Side-chain substitutions in a minibinder against a DUF3145 protein

The target is a bacterial DUF3145 domain-containing protein.

Target sequence: MATCGVLYIHSATPAVVPHVEWATAGVIGMSVHFDWQGQPAAPGHLRAEVAWSGPAGTAGRLASTLRGWPIRFEVTEDPSPGADGERYAFTPSLGLYHALTSANGDLVVPENRLRMLLATGGDISAALDLLLGGPWDAELEAFRHAGEGAPVRWLHRVG

Starting binder sequence: DTRELYDIIKKYFSDQGAEVSLTREGDTVTINVRQRRRRFSARRWRNRRFRGSPYPRILFRLRR

Folding the sequences together gives this model.
């Protein structure tokens, strides 16, 4: 089934860029144009956002291939008939995060994942935070905001 | 069983100021959690550049 999504490269060094491009093209099955820009949150690193289309499961294949490099990325996949949407996030320090998503982008937790969390015991608050991607969101928030026009617009409007 | 899961989720998220509710459709029960808005850049919301927004609802999808 066909679907689409977005690949967000939050940080990659120039040396890694060709590898990211080749890995992405290998999964998508065609060359993908990345409009690389500087990442203010990590000087010397580049960022890019690329829309993709392909069969359901493409986000997982992108994540599996790209996690081999020391980059920060996120990949979304829209729902399609018979498949939930998906979200992946990766940082070198935290590793790979995966979650299901609804058509509106809400985070979806299946019953079995919730029951496994409760059956493990221990600190439920910490386990829920991890299940919901809290540590990845905390690390990636600055990268997600970098390159947005809001901070510059505020400064220039006042000045 | 569903009630137990709901109570756990409601306690955890209500302590963080989130709104928690139930939705029932056929044999599916969903625990809906709407998290508080983050206090960062308002322009981020208007640009809609983040699918799977950092402020989405969380849906615990239960079957029964």
């Amino acid at each position: 089934m066909a679907t689409c999504g977005v690949l967000y490269i939050h940080s990659a060094t120039p040396a890694v860029v060709p590898h990211v491009e080749w890995a992405t093209a290998g999964v998508i099955g065609m060359s993908v144009h990345f409009d690389w820009q500087g990442q203010p949150a990590a000087p010397g690193h580049l960022r890019a956002e690329v829309a993709w289309s392909g069969p359901a499961g493409t986000a997982g294949r992108l994540a599996s291939t790209l996690r081999g490099w020391p980059i920060r990325f996120e990949v979304t996949e829209d729902p399609s008939p018979g498949a939930d949407g998906e979200r992946y996030a990766f940082t070198p320090s935290l590793g790979l995060y995966h979650a299901l998503t609804s058509a509106n982008g809400d985070l979806v937790v299946p019953e079995n994942r919730l029951r496994m969390l409760l059956a493990t015991g221990g600190d439920i608050s910490a386990a829920l935070d991890l299940l919901l991607g809290g540590p990845w969101d905390a690390e990636l928030e600055a990268f997600r905001h970098a390159g947005e026009g809001a901070p510059v617009r505020w400064l220039h409007r006042v000045g | 069983d569903t009630r137990e899961l709901y109570d756990i989720i409601k306690k955890y998220f209500s302590d963080q100021g989130a709104e928690v509710s139930l939705t029932r459709e056929g044999d599916t029960v969903t625990i809906n959690v709407r998290q508080r808005r983050r206090r960062f850049s308002a322009r981020r919301w208007r640009n809609r550049r983040f699918r799977g927004s950092p402020y989405p609802r969380i849906l615990f999808r239960l079957r029964r």

All structures and binding changes described here are predictions of a computational model, not experimental observations.

1. The first round combines L5Y and R43Q. Binder Leu5, in the first helix, lies against target Leu114 and Leu118, while Arg43, in the second helix, grazes target Gly149 and Ala150. The calculation favors the pair, and both are carried forward. The binder shifts, Tyr5 adds target Glu111 to the two leucines, and Gln43 has no lasting partner. The larger ring may cover more of the target helix, but neither substitution is tested alone.

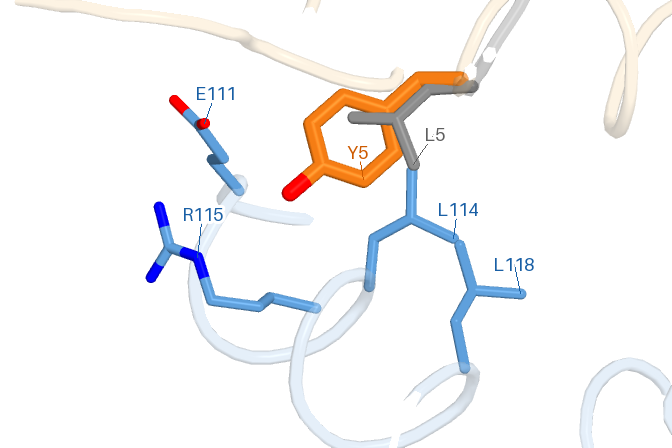
L5Y beside target Glu111, Leu114, Arg115 and Leu118, with the old side chain gray, the new one orange and target residues blue. In every panel, a dashed line is a polar contact in that particular model; only those that persist from model to model count as bonds in the text.

2. I8V shortens a first-helix residue touching target Leu118, and I58L reshapes a third-strand residue touching target Leu107 and Leu132. The variant is strongly disfavored relative to the best design so far. It cannot be placed reliably on the target, which suggests that at least one site needs a particular shape as well as hydrophobicity.

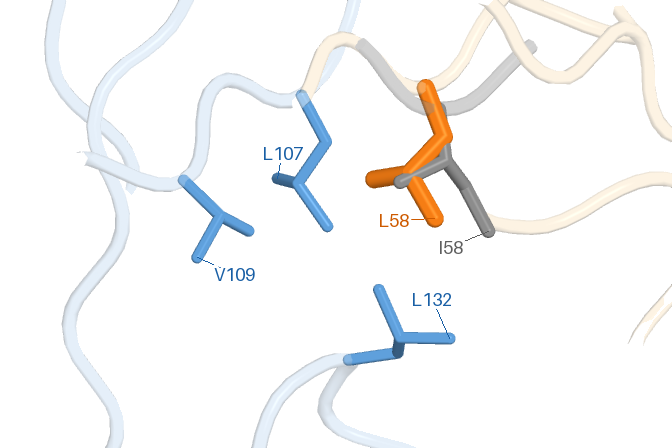
I58L with target Leu107, Val109 and Leu132.

3. W45Y and F50R alter the binder's second helix, where Trp45 brushes target Arg144 and Phe50 rests against target Asp78 and Asn104. The calculation is essentially indifferent, and the pair is not kept. Tyr45 meets target Tyr8 and Arg144, whereas Arg50 finds no stable contact, so a gain may offset a loss.

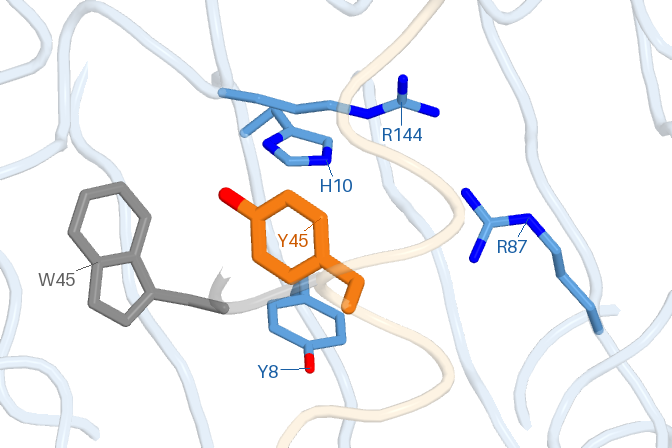
W45Y near target Tyr8, His10, Arg87 and Arg144, with the old binder superimposed on the new pose.

4. Q43H changes an unengaged binder residue, and R61S replaces a strand arginine that pairs with target Asp84 and lies against target Val108. The calculation disfavors the combination. His43 remains unengaged, and Ser61 keeps only the backbone hydrogen bonds to target Val109 and Glu111. Serine's lack of reach and charge is a plausible cause, although binder Arg49 also loses a salt bridge to target Asp78.

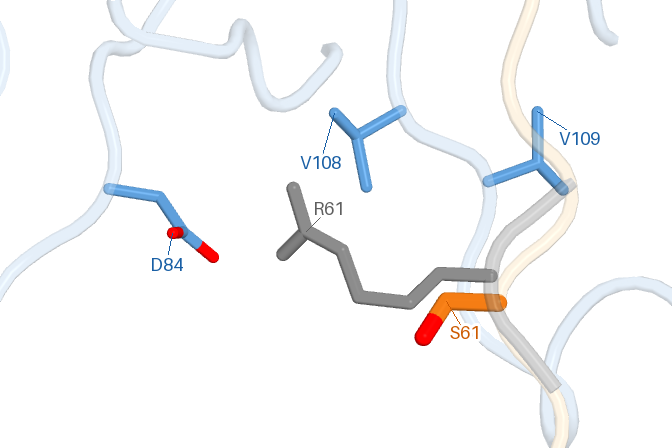
R61S with target Asp84, Val108 and Val109.

5. R57Y replaces a binder loop arginine that forms a salt bridge with target Asp106 and bonds to the backbone of target Leu107. This single substitution is strongly disfavored. The binder moves, and Tyr57 only skims the aspartate. A neutral ring cannot reproduce the charge pair, which probably helps position the adjoining strand.

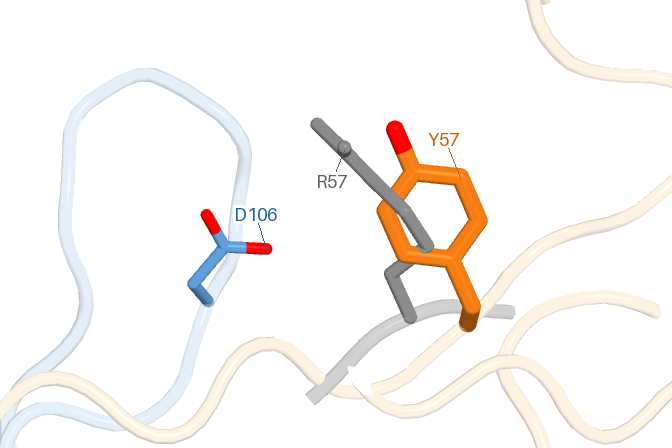
R57Y beside target Asp106, with the old binder superimposed on the new pose.

6. W45Y is now made alone, replacing the tryptophan that lightly touches target Arg144. It is neither favored nor disfavored, and Trp45 stays. In a shifted pose, Tyr45 makes only glancing contact with target Val6 and Tyr8, so neither ring appears to contribute much in this setting.

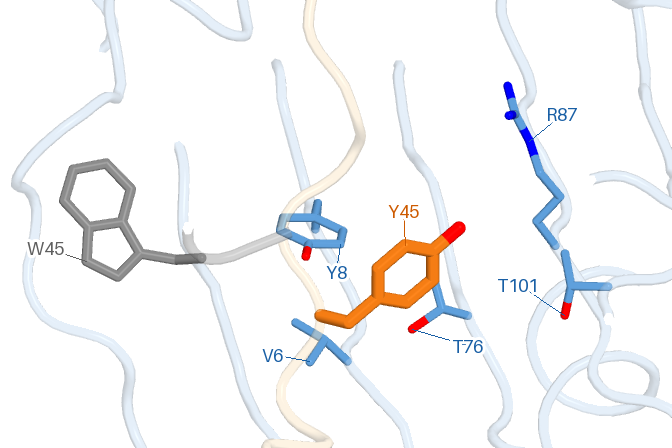
W45Y near target Val6, Tyr8, Thr76 and Arg87, with the old binder superimposed on the new pose.

7. F50R, also alone, removes the ring lying against target Asp78 and Asn104. The calculation shows no real preference, and the substitution is set aside. Arg50 forms a salt bridge with target Asp78 and a hydrogen bond to the backbone of target Ala103, which may simply repay the lost packing.

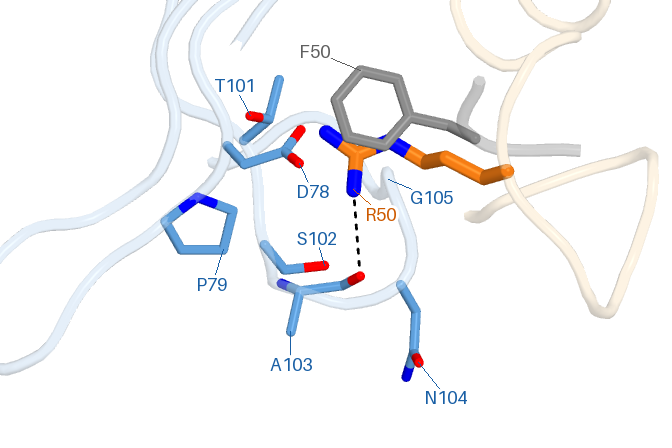
F50R with target Asp78, Pro79, Ala103 and Asn104.

8. Y12W enlarges a first-helix residue touching target Ser125 and Leu128, while L59V shortens a strand residue touching target Asp106 and Val108. The calculation heavily disfavors the pair. No dependable complex emerges, so crowding by tryptophan and insufficient reach by valine both remain conjectures.

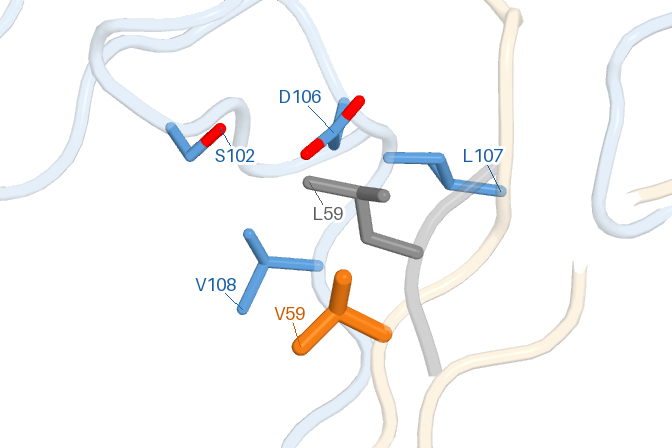
L59V with target Ser102, Asp106, Leu107 and Val108.

9. R48E and R61N replace binder arginines that form salt bridges with target Glu49 and Asp84, respectively. The result is strongly disfavored. The binder shifts, Glu48 has no persistent contact, and Asn61 retains only backbone pairing. As in round 4, removing positive charge opposite acidic target residues seems costly, and the glutamate may add repulsion.

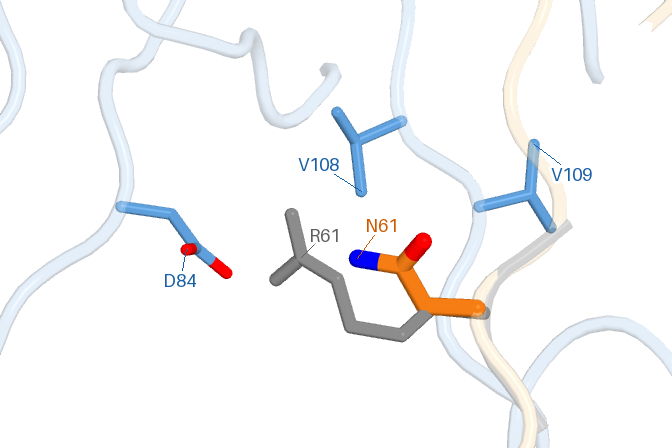
R61N with target Asp84, Val108 and Val109.

10. I9A trims a first-helix residue in marginal contact with target Leu114, and F60K replaces a strand ring set against target Val109, Leu114 and Leu128. The calculation disfavors this by a wide margin and yields no trustworthy placement. Putting a charge into a hydrophobic patch is the likelier cause, though alanine could also weaken the binder's fold.

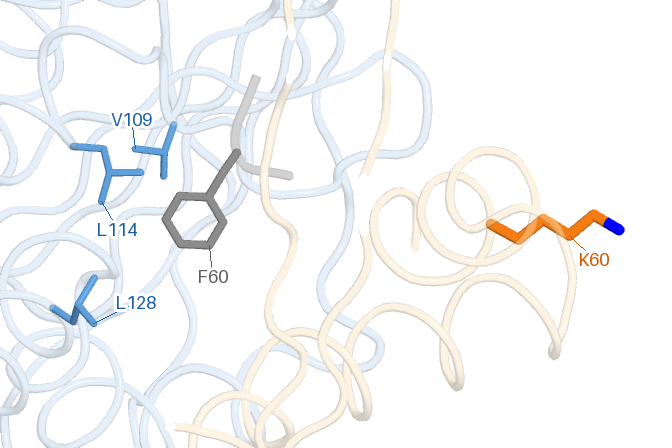
F60K near target Val109, Leu114 and Leu128, with the variant superimposed on the earlier design's pose.

11. R46L is paired with F50R in the second helix. Binder Arg46 sits near the likewise positive target Arg87, and Phe50 touches target Asp78 and Asn104. The pair is favored and becomes part of the best design so far. Leu46 nestles against target Tyr8, Thr76 and Arg87, Arg50 forms a salt bridge with target Asp78, and binder Gln43 now hydrogen-bonds to target Arg87 and the Gly105 backbone. Since F50R alone changes little, the gain probably comes from exchanging repulsion for nonpolar packing at position 46, perhaps with help from Arg50.

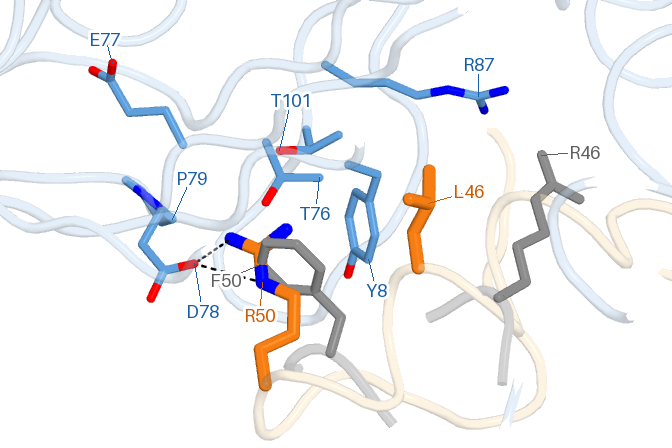
R46L and F50R with target Tyr8, Thr76, Asp78 and Arg87.

12. Y12F removes the hydroxyl from the ring touching target Ser125 and Leu128, and R57Y again replaces the partner of target Asp106. The calculation disfavors the variant. Phe12 keeps both neighbors, and Tyr57 keeps its packing and backbone bonds but lacks the salt bridge. That loss echoes round 5, although hydrogen bonds also disappear elsewhere and Y12F may contribute.

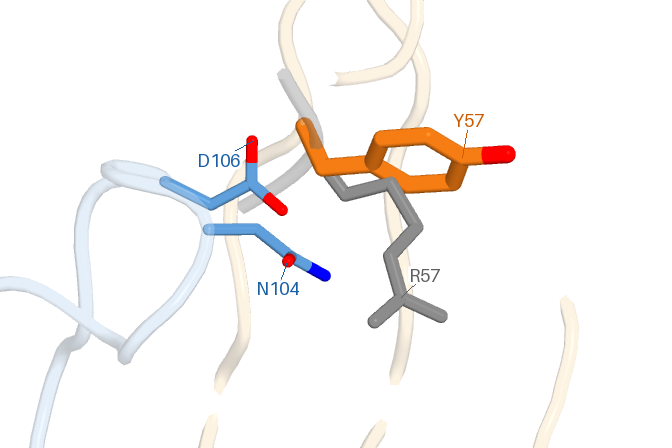
R57Y with target Asn104 and Asp106.

13. Q43T replaces the glutamine bonded to target Arg87 and Gly105, and L59T the leucine lying across target Asp106 and Val108. Together they are strongly disfavored. The binder moves, Thr43 disengages, and Thr59 holds only its backbone bonds to target Leu107 and Val109. Threonine may be too short at either site, and too polar at position 59.

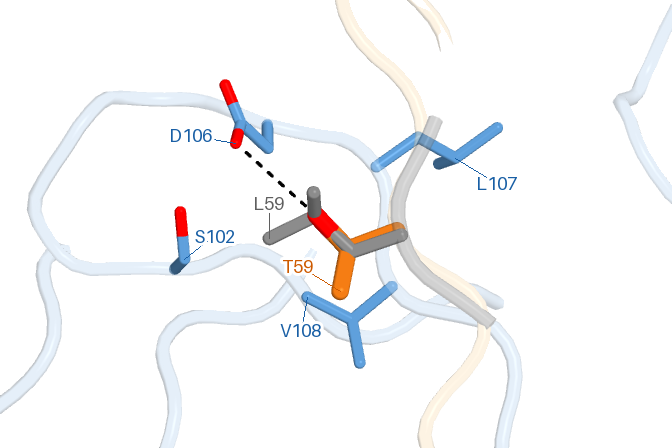
L59T with target Ser102, Asp106, Leu107 and Val108.

14. W45F shrinks a ring that now contacts target Tyr8, His10 and Arg144, while R57Y removes the charge facing target Asp106. The calculation sharply disfavors them, leaving the binding geometry uncertain. Given round 5, R57Y could account for this, so little can be concluded about Phe45.

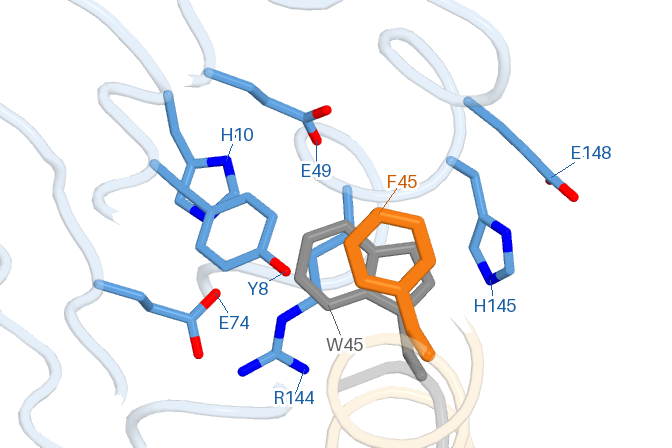
W45F with target Tyr8, His10, Arg144 and His145.

15. Y12K replaces the ring beside target Ser125 and Leu128, and F60Y adds a hydroxyl to the ring facing target Val109, Leu114 and Leu128. The variant is heavily disfavored, with no reliable arrangement on the target. Both substitutions bring polar groups toward one hydrophobic surface, where shedding water would probably be costly.

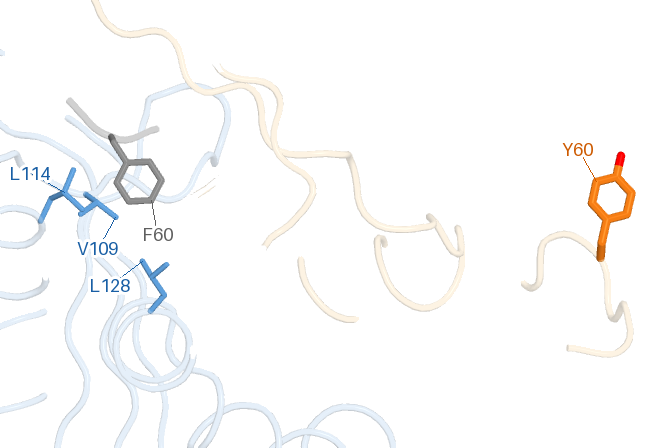
F60Y near target Val109, Leu114 and Leu128, with the variant superimposed on the earlier design's pose.

16. A42G deletes a methyl group that touches target Asp137 from near the start of the binder's second helix. The calculation favors it, and it is kept. The backbone of Gly42 hydrogen-bonds to that aspartate, and binder Gln43 gains contact with target Leu107. Glycine usually destabilizes helices, but here it probably permits a closer approach.

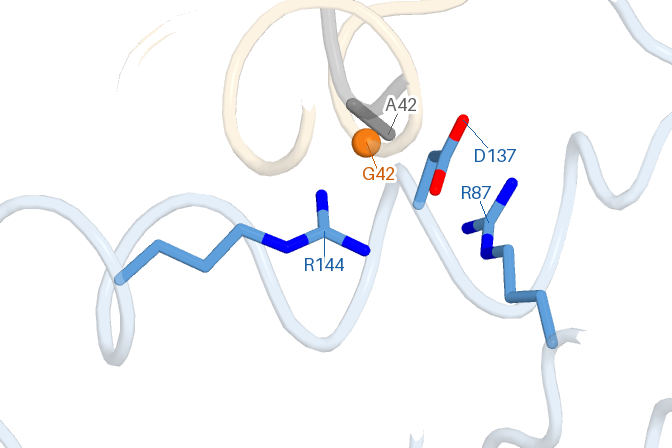
A42G with target Arg87, Asp137 and Arg144.

The best design overall comes from round 16. It carries L5Y, A42G, R43Q, R46L and F50R, is strongly favored over the starting design, and has a confidently predicted interface.

Final binder sequence: DTREYYDIIKKYFSDQGAEVSLTREGDTVTINVRQRRRRFSGQRWLNRRRRGSPYPRILFRLRR

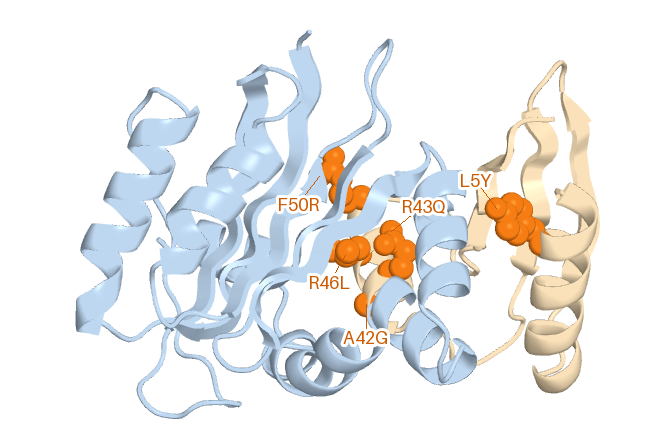
The whole final complex, with the target pale blue, the binder pale orange and side chains that differ from the start as orange spheres.

The predictions favor a binder whose strand pairs with the backbone of target Leu107, Val109 and Glu111. Along this segment they prefer hydrophobic binder residues Ile58, Leu59 and Phe60, flanked by Arg57 and Arg61 opposite target Asp106 and Asp84. In the first helix, Tyr5, Ile8 and Tyr12 cover the target's Leu114, Leu118 and Leu128. Most of these assignments rest on paired substitutions, with Arg57 the one tested alone.

In the binder's second helix, the favored combination is glycine at 42, a hydrogen-bonding glutamine at 43 and nonpolar leucine at 46. Trp45 supplies an aromatic surface, and Arg48, Arg49 and Arg50 meet target Glu148, Glu49 and Asp78. The predictions argue against positive charge beside target Arg87, polar groups on the target's leucine patch, shorter strand side chains, and loss of the binder's arginines at 57 and 61.